User: How does this starting nanobody sit on its target, a PIN domain-containing protein from Nostocales?

Target: MRLEGRIKQAFPSALIVVPENIVQLMTNHPNDRHVLAAAVVAKANIIVTSNLKHFQDRDLAPWQIQAKSPDEFLTELYYLYPEQVIEVLQLQSQSLKKPPMSFIELLELLSREAPRFTSNIKSQI

Starting design: QVQLVESGGGLVQAGGSLRLSCAASGFTRNITFAAWYRQAPGKEREWVAAIFVGYGVKRYADSVKGRFTISRDNAKNTVYLQMNSLKPEDTAVYYCNVFVPTRPPYFEDYWGQGTQVTVSA

This is the structural model for those sequences.
Amino acid sequence: MRLEGRIKQAFPSALIVVPENIVQLMTNHPNDRHVLAAAVVAKANIIVTSNLKHFQDRDLAPWQIQAKSPDEFLTELYYLYPEQVIEVLQLQSQSLKKPPMSFIELLELLSREAPRFTSNIKSQI
Amino acid sequence: QVQLVESGGGLVQAGGSLRLSCAASGFTRNITFAAWYRQAPGKEREWVAAIFVGYGVKRYADSVKGRFTISRDNAKNTVYLQMNSLKPEDTAVYYCNVFVPTRPPYFEDYWGQGTQVTVSA
Repeated sequence: MRLEGRIKQAFPSALIVVPENIVQLMTNHPNDRHVLAAAVVAKANIIVTSNLKHFQDRDLAPWQIQAKSPDEFLTELYYLYPEQVIEVLQLQSQSLKKPPMSFIELLELLSREAPRFTSNIKSQI
Repeated sequence: QVQLVESGGGLVQAGGSLRLSCAASGFTRNITFAAWYRQAPGKEREWVAAIFVGYGVKRYADSVKGRFTISRDNAKNTVYLQMNSLKPEDTAVYYCNVFVPTRPPYFEDYWGQGTQVTVSA
């Protein structure tokens, strides 16, 4: 599977309209049922969230969805597609305008949510 | 043109059975989610049962668990509600609701016109 396909499994379109009647049928934490419902409707396989407590395995199993932290997900992407991930990050840093951001500065920003991911990249430069 | 047609309602004595059908036509893609709702006179519409087609997941309101069964026929694009051991409290207009993908990433929900179920004591 290519990198783009892996990303789409975790980040379906942000424009998905999820009817409230579907949200109410989810069994995870009430405050994040809309997130699970969106993943179910979009047929995503992964939910990327910092709030893993709201997505217990028993509530995700019927849908065959896994919850992963941003750090865990990005670390796995880097392991699978190391050159492509670096290329994307380099392009991202080059596209930033206000303020301009170097590659290292981008990694420092990301380290707040993805410390293992950014540490792994730094160890290879 | 997308259309949902409910049928199978009617008058039945308590303890009896009815099978409601919701026939979907005009869809370019298969139904991914279907549900039944009901509304008794003077009450709010309440959810009864749901099916998530691709997952095989079925959900039921507590008031109908063990008595009602939701199902779907892929070949006919039809959703069913088998209602057994009917009670006067089940008297309501029953509505079919389906959720269908249109153009990615968009989905649309559709509602039928309703079919009356009356359960006499």

Reply: It covers a largely hydrophobic patch. Binder Phe33 in CDR1 and Phe52 in CDR2 meet target Ile22 and Leu25, while binder Tyr55 and Val57 lie against target Trp63. CDR3 reaches target Pro19 and Val41, and binder Tyr37 and Asn97 hydrogen-bond to target Asn21. Numbering is sequential along each chain, not an antibody scheme. All structures and effects here are predicted, with no binding measurements behind them.

User: Binder Asn97 hydrogen-bonds to target Asn21. Would N97F be a gain or a loss for binding?

Reply: A predicted loss. The mutant cannot be placed reliably, but phenylalanine cannot supply that hydrogen bond, which may be why. The start remains the baseline, the best design so far.

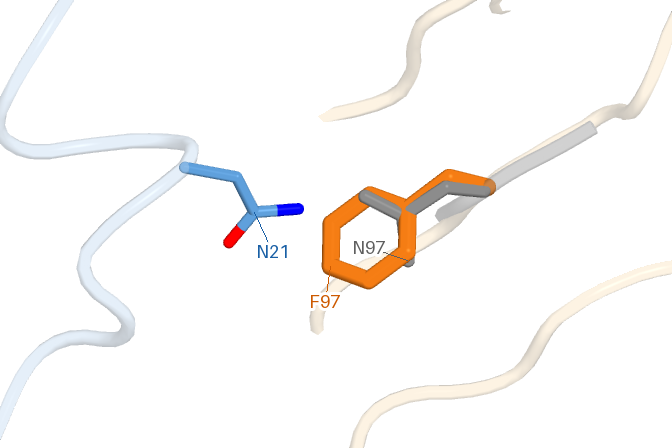
N97F beside target Asn21, with the old side chain gray, the new one orange and the target blue. In every panel, a dashed line is a polar contact in that particular model; the discussion ignores those that don't recur across predictions.

User: Binder Tyr55 touches target Val40 and Trp63 and hydrogen-bonds to Val40's backbone; binder Tyr106 has no stable contact. Does the Y55L, Y106R mutant hold on more tightly?

Reply: Seemingly not; its predicted grip loosens greatly, and its position is uncertain. Losing the aromatic ring may hurt, though the substitutions cannot be separated.

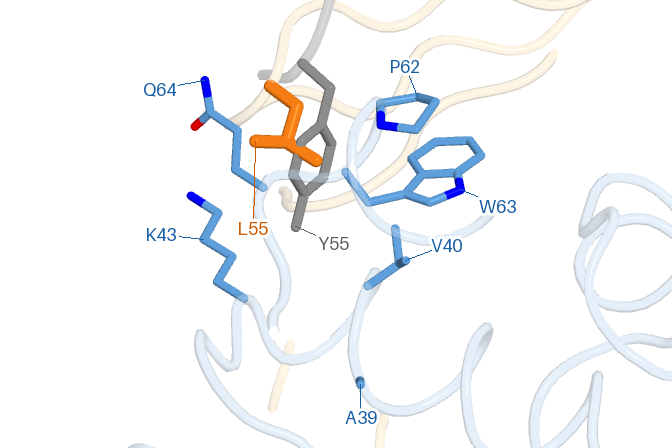
Y55L near target Val40, Lys43 and Trp63.

User: Binder Phe33 rests on target Ile22 and Leu25. Rate F33Y, with Y55G removing the ring beside target Trp63, as positive, negative or null for affinity.

Reply: Negative, most likely, with no dependable binding mode predicted. Glycine loses the side chain and loosens the loop, a plausible cause, but neither substitution is isolated here.

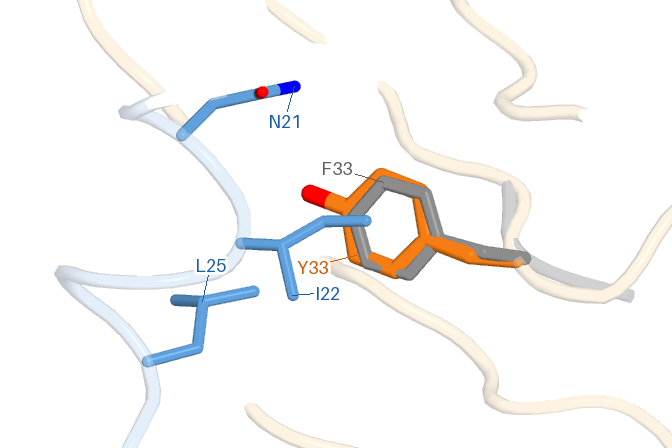
F33Y laid onto the baseline's pose, near target Asn21, Ile22 and Leu25.

User: Binder Ala50 grazes target Leu25, and binder Tyr55 bonds to target Val40. Would A50V with Y55F be a gain or a loss?

Reply: A large computed loss, leaving the placement unresolved. Valine might crowd the interface, or the missing hydroxyl might matter.

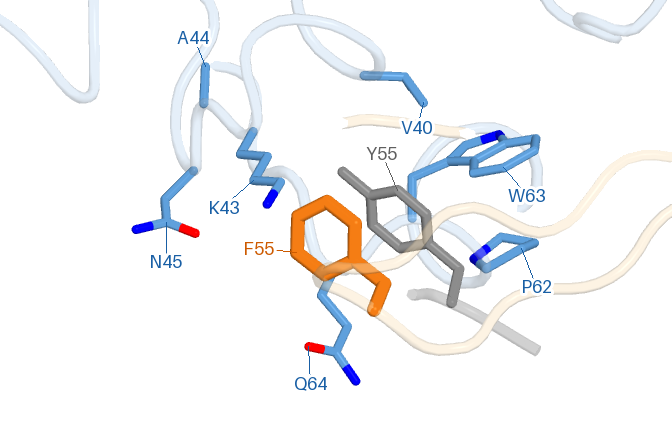
Y55F near target Val40, Lys43 and Trp63.

User: Does Y55E alone, at that contact with target Val40 and Trp63, tighten the hold?

Reply: Seemingly not; the modelled grip loosens, with no clear docking position. A charged carboxylate is probably a poor replacement for a ring against these nonpolar side chains.

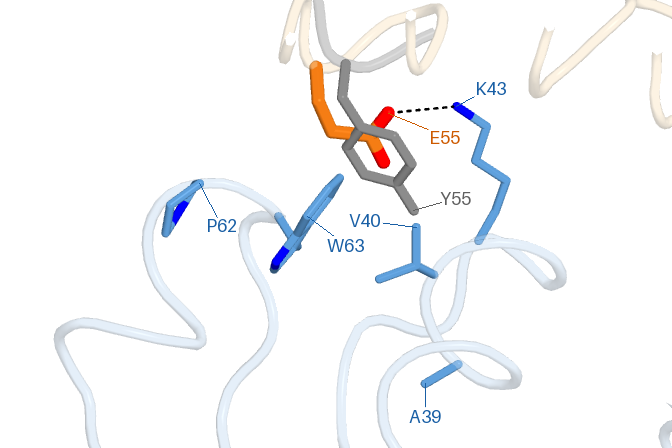
Y55E near target Val40, Pro62 and Trp63.

User: Binder Phe52 nestles among target Ile22, Leu25, Met26, Val40 and Trp63; binder Pro105 touches target Leu15. How does F52Y with P105I rate for affinity?

Reply: Negative, by prediction. Without a trustworthy complex, contacts cannot show which substitution is responsible. The baseline is still the start.

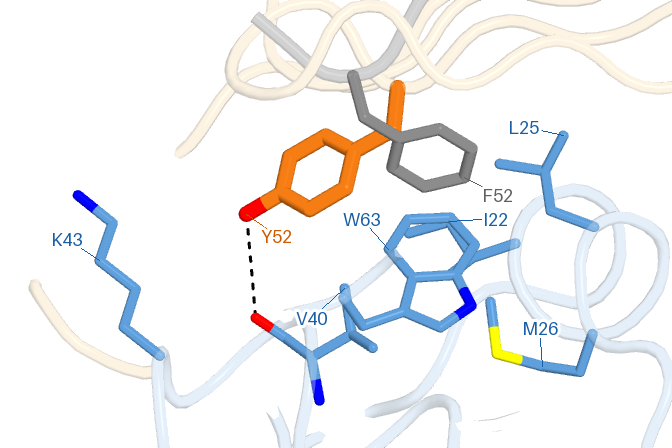
F52Y among target Ile22, Leu25, Met26, Val40 and Trp63.

User: Binder Phe99 touches target Pro19, Ile22 and Val41. Would F99I, with F52Y in that same hydrophobic patch, be a gain or a loss?

Reply: A predicted gain, and both enter the baseline. Tyr52 keeps its target neighbours except Met26, and Ile99 meets target Pro19, Asn21 and Ile22. Binder Arg59 gains a hydrogen bond to target Leu25's backbone, while binder Tyr55 loses its backbone bond. The pair may let the nanobody settle more comfortably. F52Y evidently fares differently with different partners.

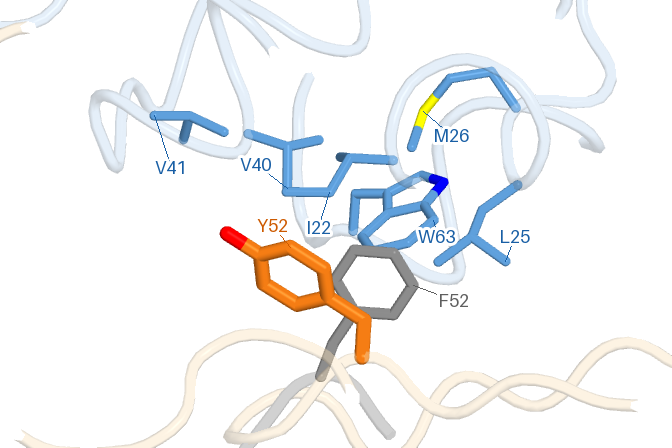
F52Y among target Ile22, Leu25, Val40 and Trp63.

User: Binder Tyr55 still touches target Val40 and Trp63, and binder Phe107 now meets target Pro19 and Val41. Does the Y55P, F107Y mutant hold more tightly?

Reply: Seemingly not; its predicted grip loosens and the nanobody shifts. Tyr107 hydrogen-bonds to target Val17's backbone, but Pro55 only brushes target Pro62. Lost packing may outweigh the new bond.

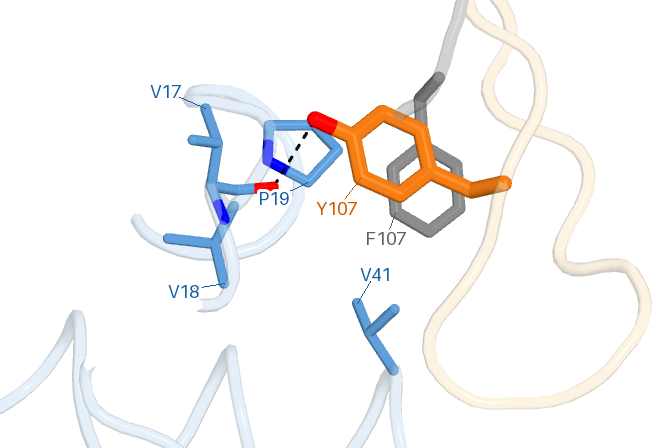
F107Y near target Val17, Pro19 and Val41.

User: Binder Phe33 now contacts target Asn21, Ile22 and Leu25. Rate F33Y alone as positive, negative or null.

Reply: Positive, the prediction suggests, so it joins the baseline. Tyr33 keeps the same neighbours and binder Tyr37 loses its bond to target Asn21, so contacts do not explain the gain. This hints that Y55G hurt the earlier pairing, though the background differed.

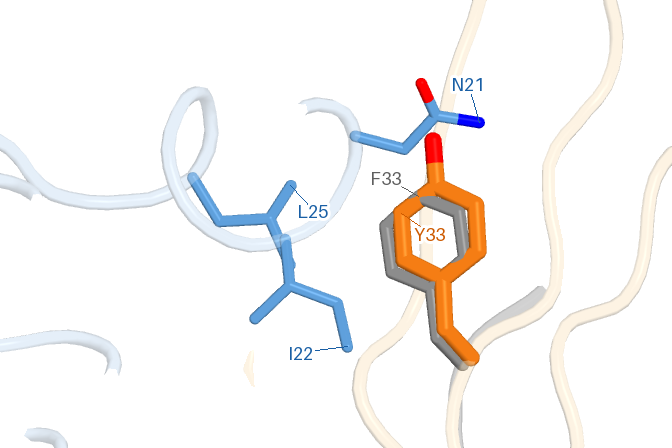
F33Y against target Asn21, Ile22 and Leu25.

User: Binder Ala34 makes no lasting target contact. Would A34M be a gain or a loss?

Reply: Neither one; predicted binding is about the same, and alanine stays. Some contacts rearrange elsewhere, but Met34 does not engage the target either, which may explain the indifference.

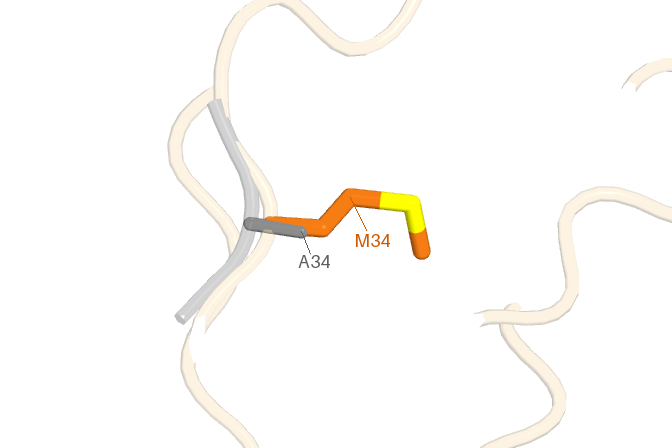
A34M with the old binder laid onto the new pose and no target residue close enough to draw.

User: Binder Gly54 and Pro101 also lack stable contacts. Does the G54E, P101I mutant hold on more tightly?

Reply: Seemingly yes, as modelled, and both are carried forward. Glu54 forms a salt bridge with target Lys43, and Ile101 lies against target Pro19, Ile22 and Val41. Binder Tyr37 also regains its bond to target Asn21. Charge pairing and added hydrophobic burial could each contribute.

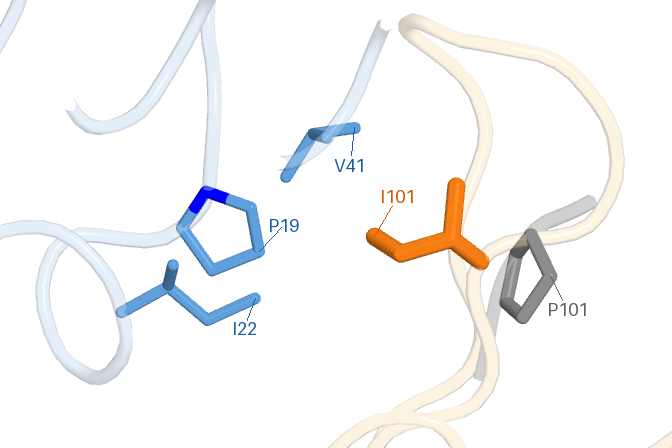
P101I against target Pro19, Ile22 and Val41.

User: Binder Arg59 touches target Leu25 and bonds to its backbone; binder Pro104 now meets target Val41. How does R59I with P104H rate?

Reply: Strongly negative for predicted affinity. Ile59 still touches target Leu25 but loses the hydrogen bond. His104 reaches target Ile16, Val41 and Ala42, yet binder Tyr55 leaves target Val40 and binder Ile101 leaves target Ile22. The missing bond or disturbed packing may be responsible.

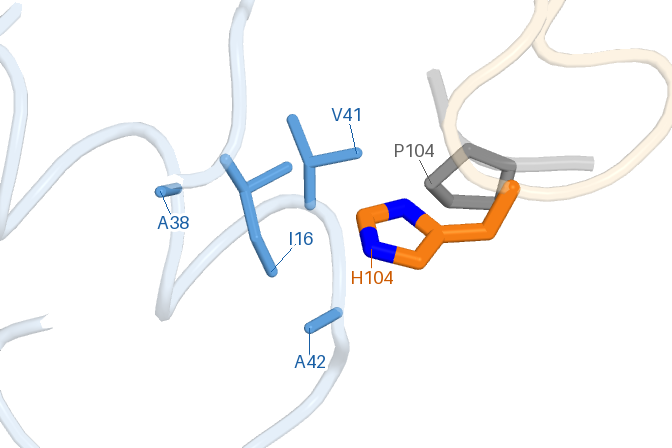
P104H near target Ile16, Val41 and Ala42.

User: Binder Tyr33 spans target Asn21, Ile22 and Leu25. Would Y33T be a gain or a loss?

Reply: A computed loss. Thr33 reaches only target Ile22, and binder Arg59 moves its backbone bond from target Leu25 to Gln24. Threonine is probably too small to replace the ring.

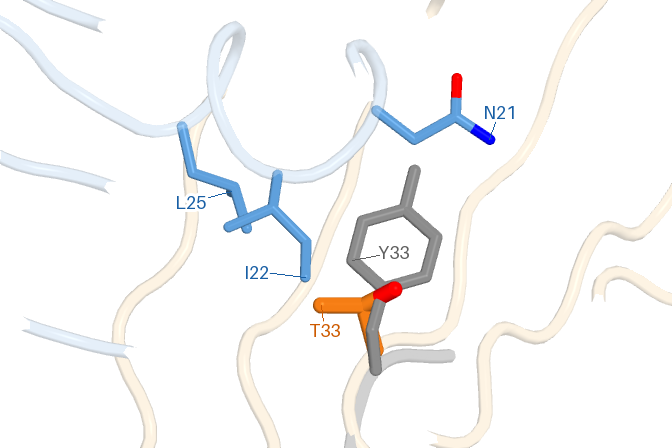
Y33T near target Asn21, Ile22 and Leu25.

User: Binder Tyr52 contacts target Ile22, Leu25, Val40 and Trp63, while binder Asn97 bonds to target Asn21. Does the Y52D, N97Y mutant hold more tightly?

Reply: Seemingly not; its predicted grip loosens sharply, and no reliable arrangement emerges. Burying aspartate among hydrophobic residues is probably costly, and a ring at binder position 97 echoes the unfavorable N97F.

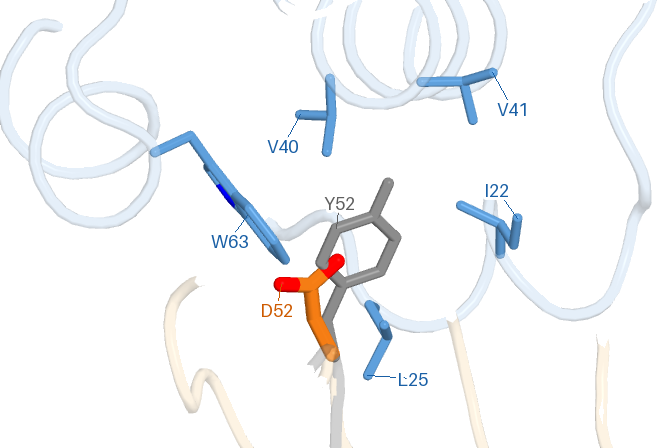
Y52D among target Ile22, Leu25, Val40 and Trp63.

User: Binder Phe107 now rests on target Pro19. Rate F107M together with Y52K, which replaces the ring in that hydrophobic patch.

Reply: Strongly negative, by prediction, with the binding geometry unsettled. The patch may reject either charge, although both charged mutants carry a second substitution.

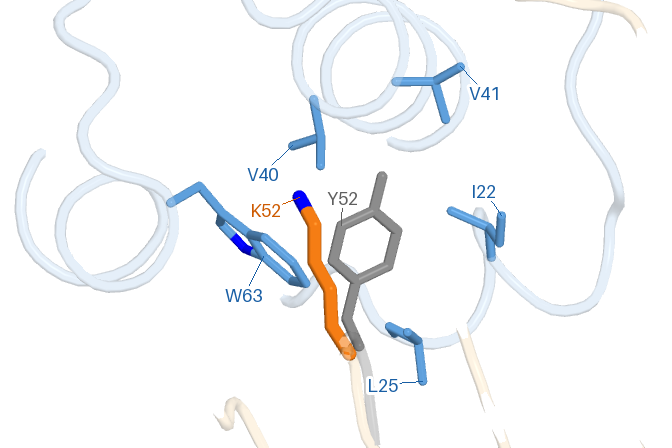
Y52K laid onto the baseline's pose, near target Ile22, Leu25, Val40 and Trp63.

User: Binder Tyr33 covers target Asn21, Ile22 and Leu25; binder Tyr55 touches target Val40, Trp63 and Gln64. Would Y33L with Y55S be a gain or a loss?

Reply: A large predicted loss. Leu33 keeps the same partners, but Ser55 only skims target Pro62 and Trp63, and binder Arg59 loses its backbone bond. Shrinking position 55 is a plausible cause, though leucine may share the blame.

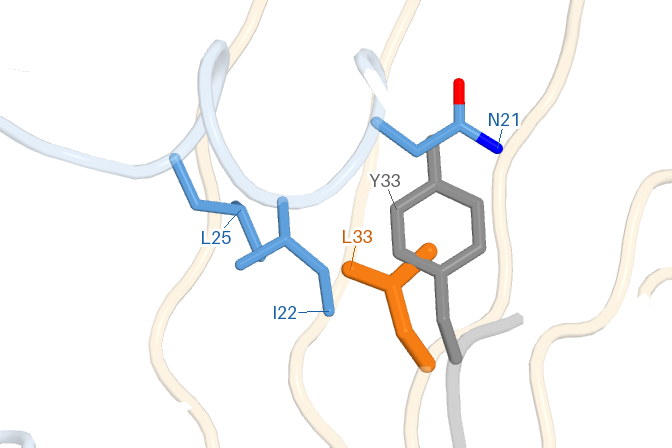
Y33L against target Asn21, Ile22 and Leu25.

User: Which design is best overall?

Reply: The baseline carrying F33Y, F52Y, G54E, F99I and P101I. It is predicted to bind far better than the start, with moderate confidence in its interface.

Final design: QVQLVESGGGLVQAGGSLRLSCAASGFTRNITYAAWYRQAPGKEREWVAAIYVEYGVKRYADSVKGRFTISRDNAKNTVYLQMNSLKPEDTAVYYCNVIVITRPPYFEDYWGQGTQVTVSA

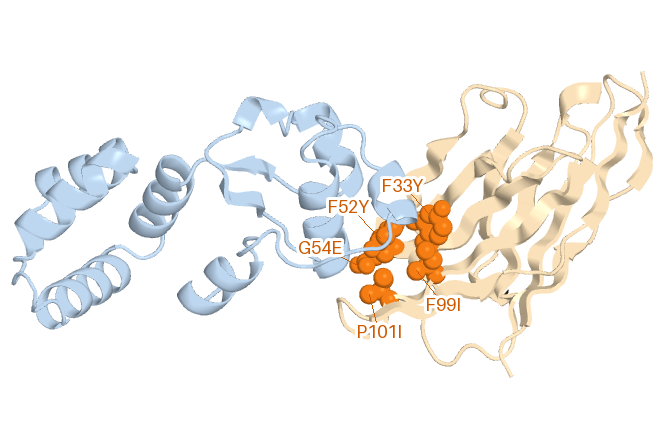
The final complex, with the target pale blue, the binder pale orange and side chains that differ from the start as orange spheres.

User: What does this target want from a binder?

Reply: The predictions favor tyrosines at binder positions 33, 52 and 55, covering target Ile22, Leu25, Val40 and Trp63. Beside them, nonpolar binder Ile99, Ile101, Pro104 and Phe107 cover the surface around target Pro19 and Val41. Polar binder residues have specific partners: Tyr37 and Asn97 bond to target Asn21, Arg59 to target Leu25's backbone, and Glu54 pairs with target Lys43. Of the retained substitutions, only F33Y shows its benefit alone; the rest are supported as pairs.

The predictions disfavor threonine at binder position 33, a bulky ring at 97 and glutamate at 55, and every other mutant replacing Tyr55 also fares worse. With less certainty, because the substitutions come in pairs, they argue against a charge at 52 and against giving up Arg59 and Pro104. New contacts appear most useful when the central aromatic packing stays intact.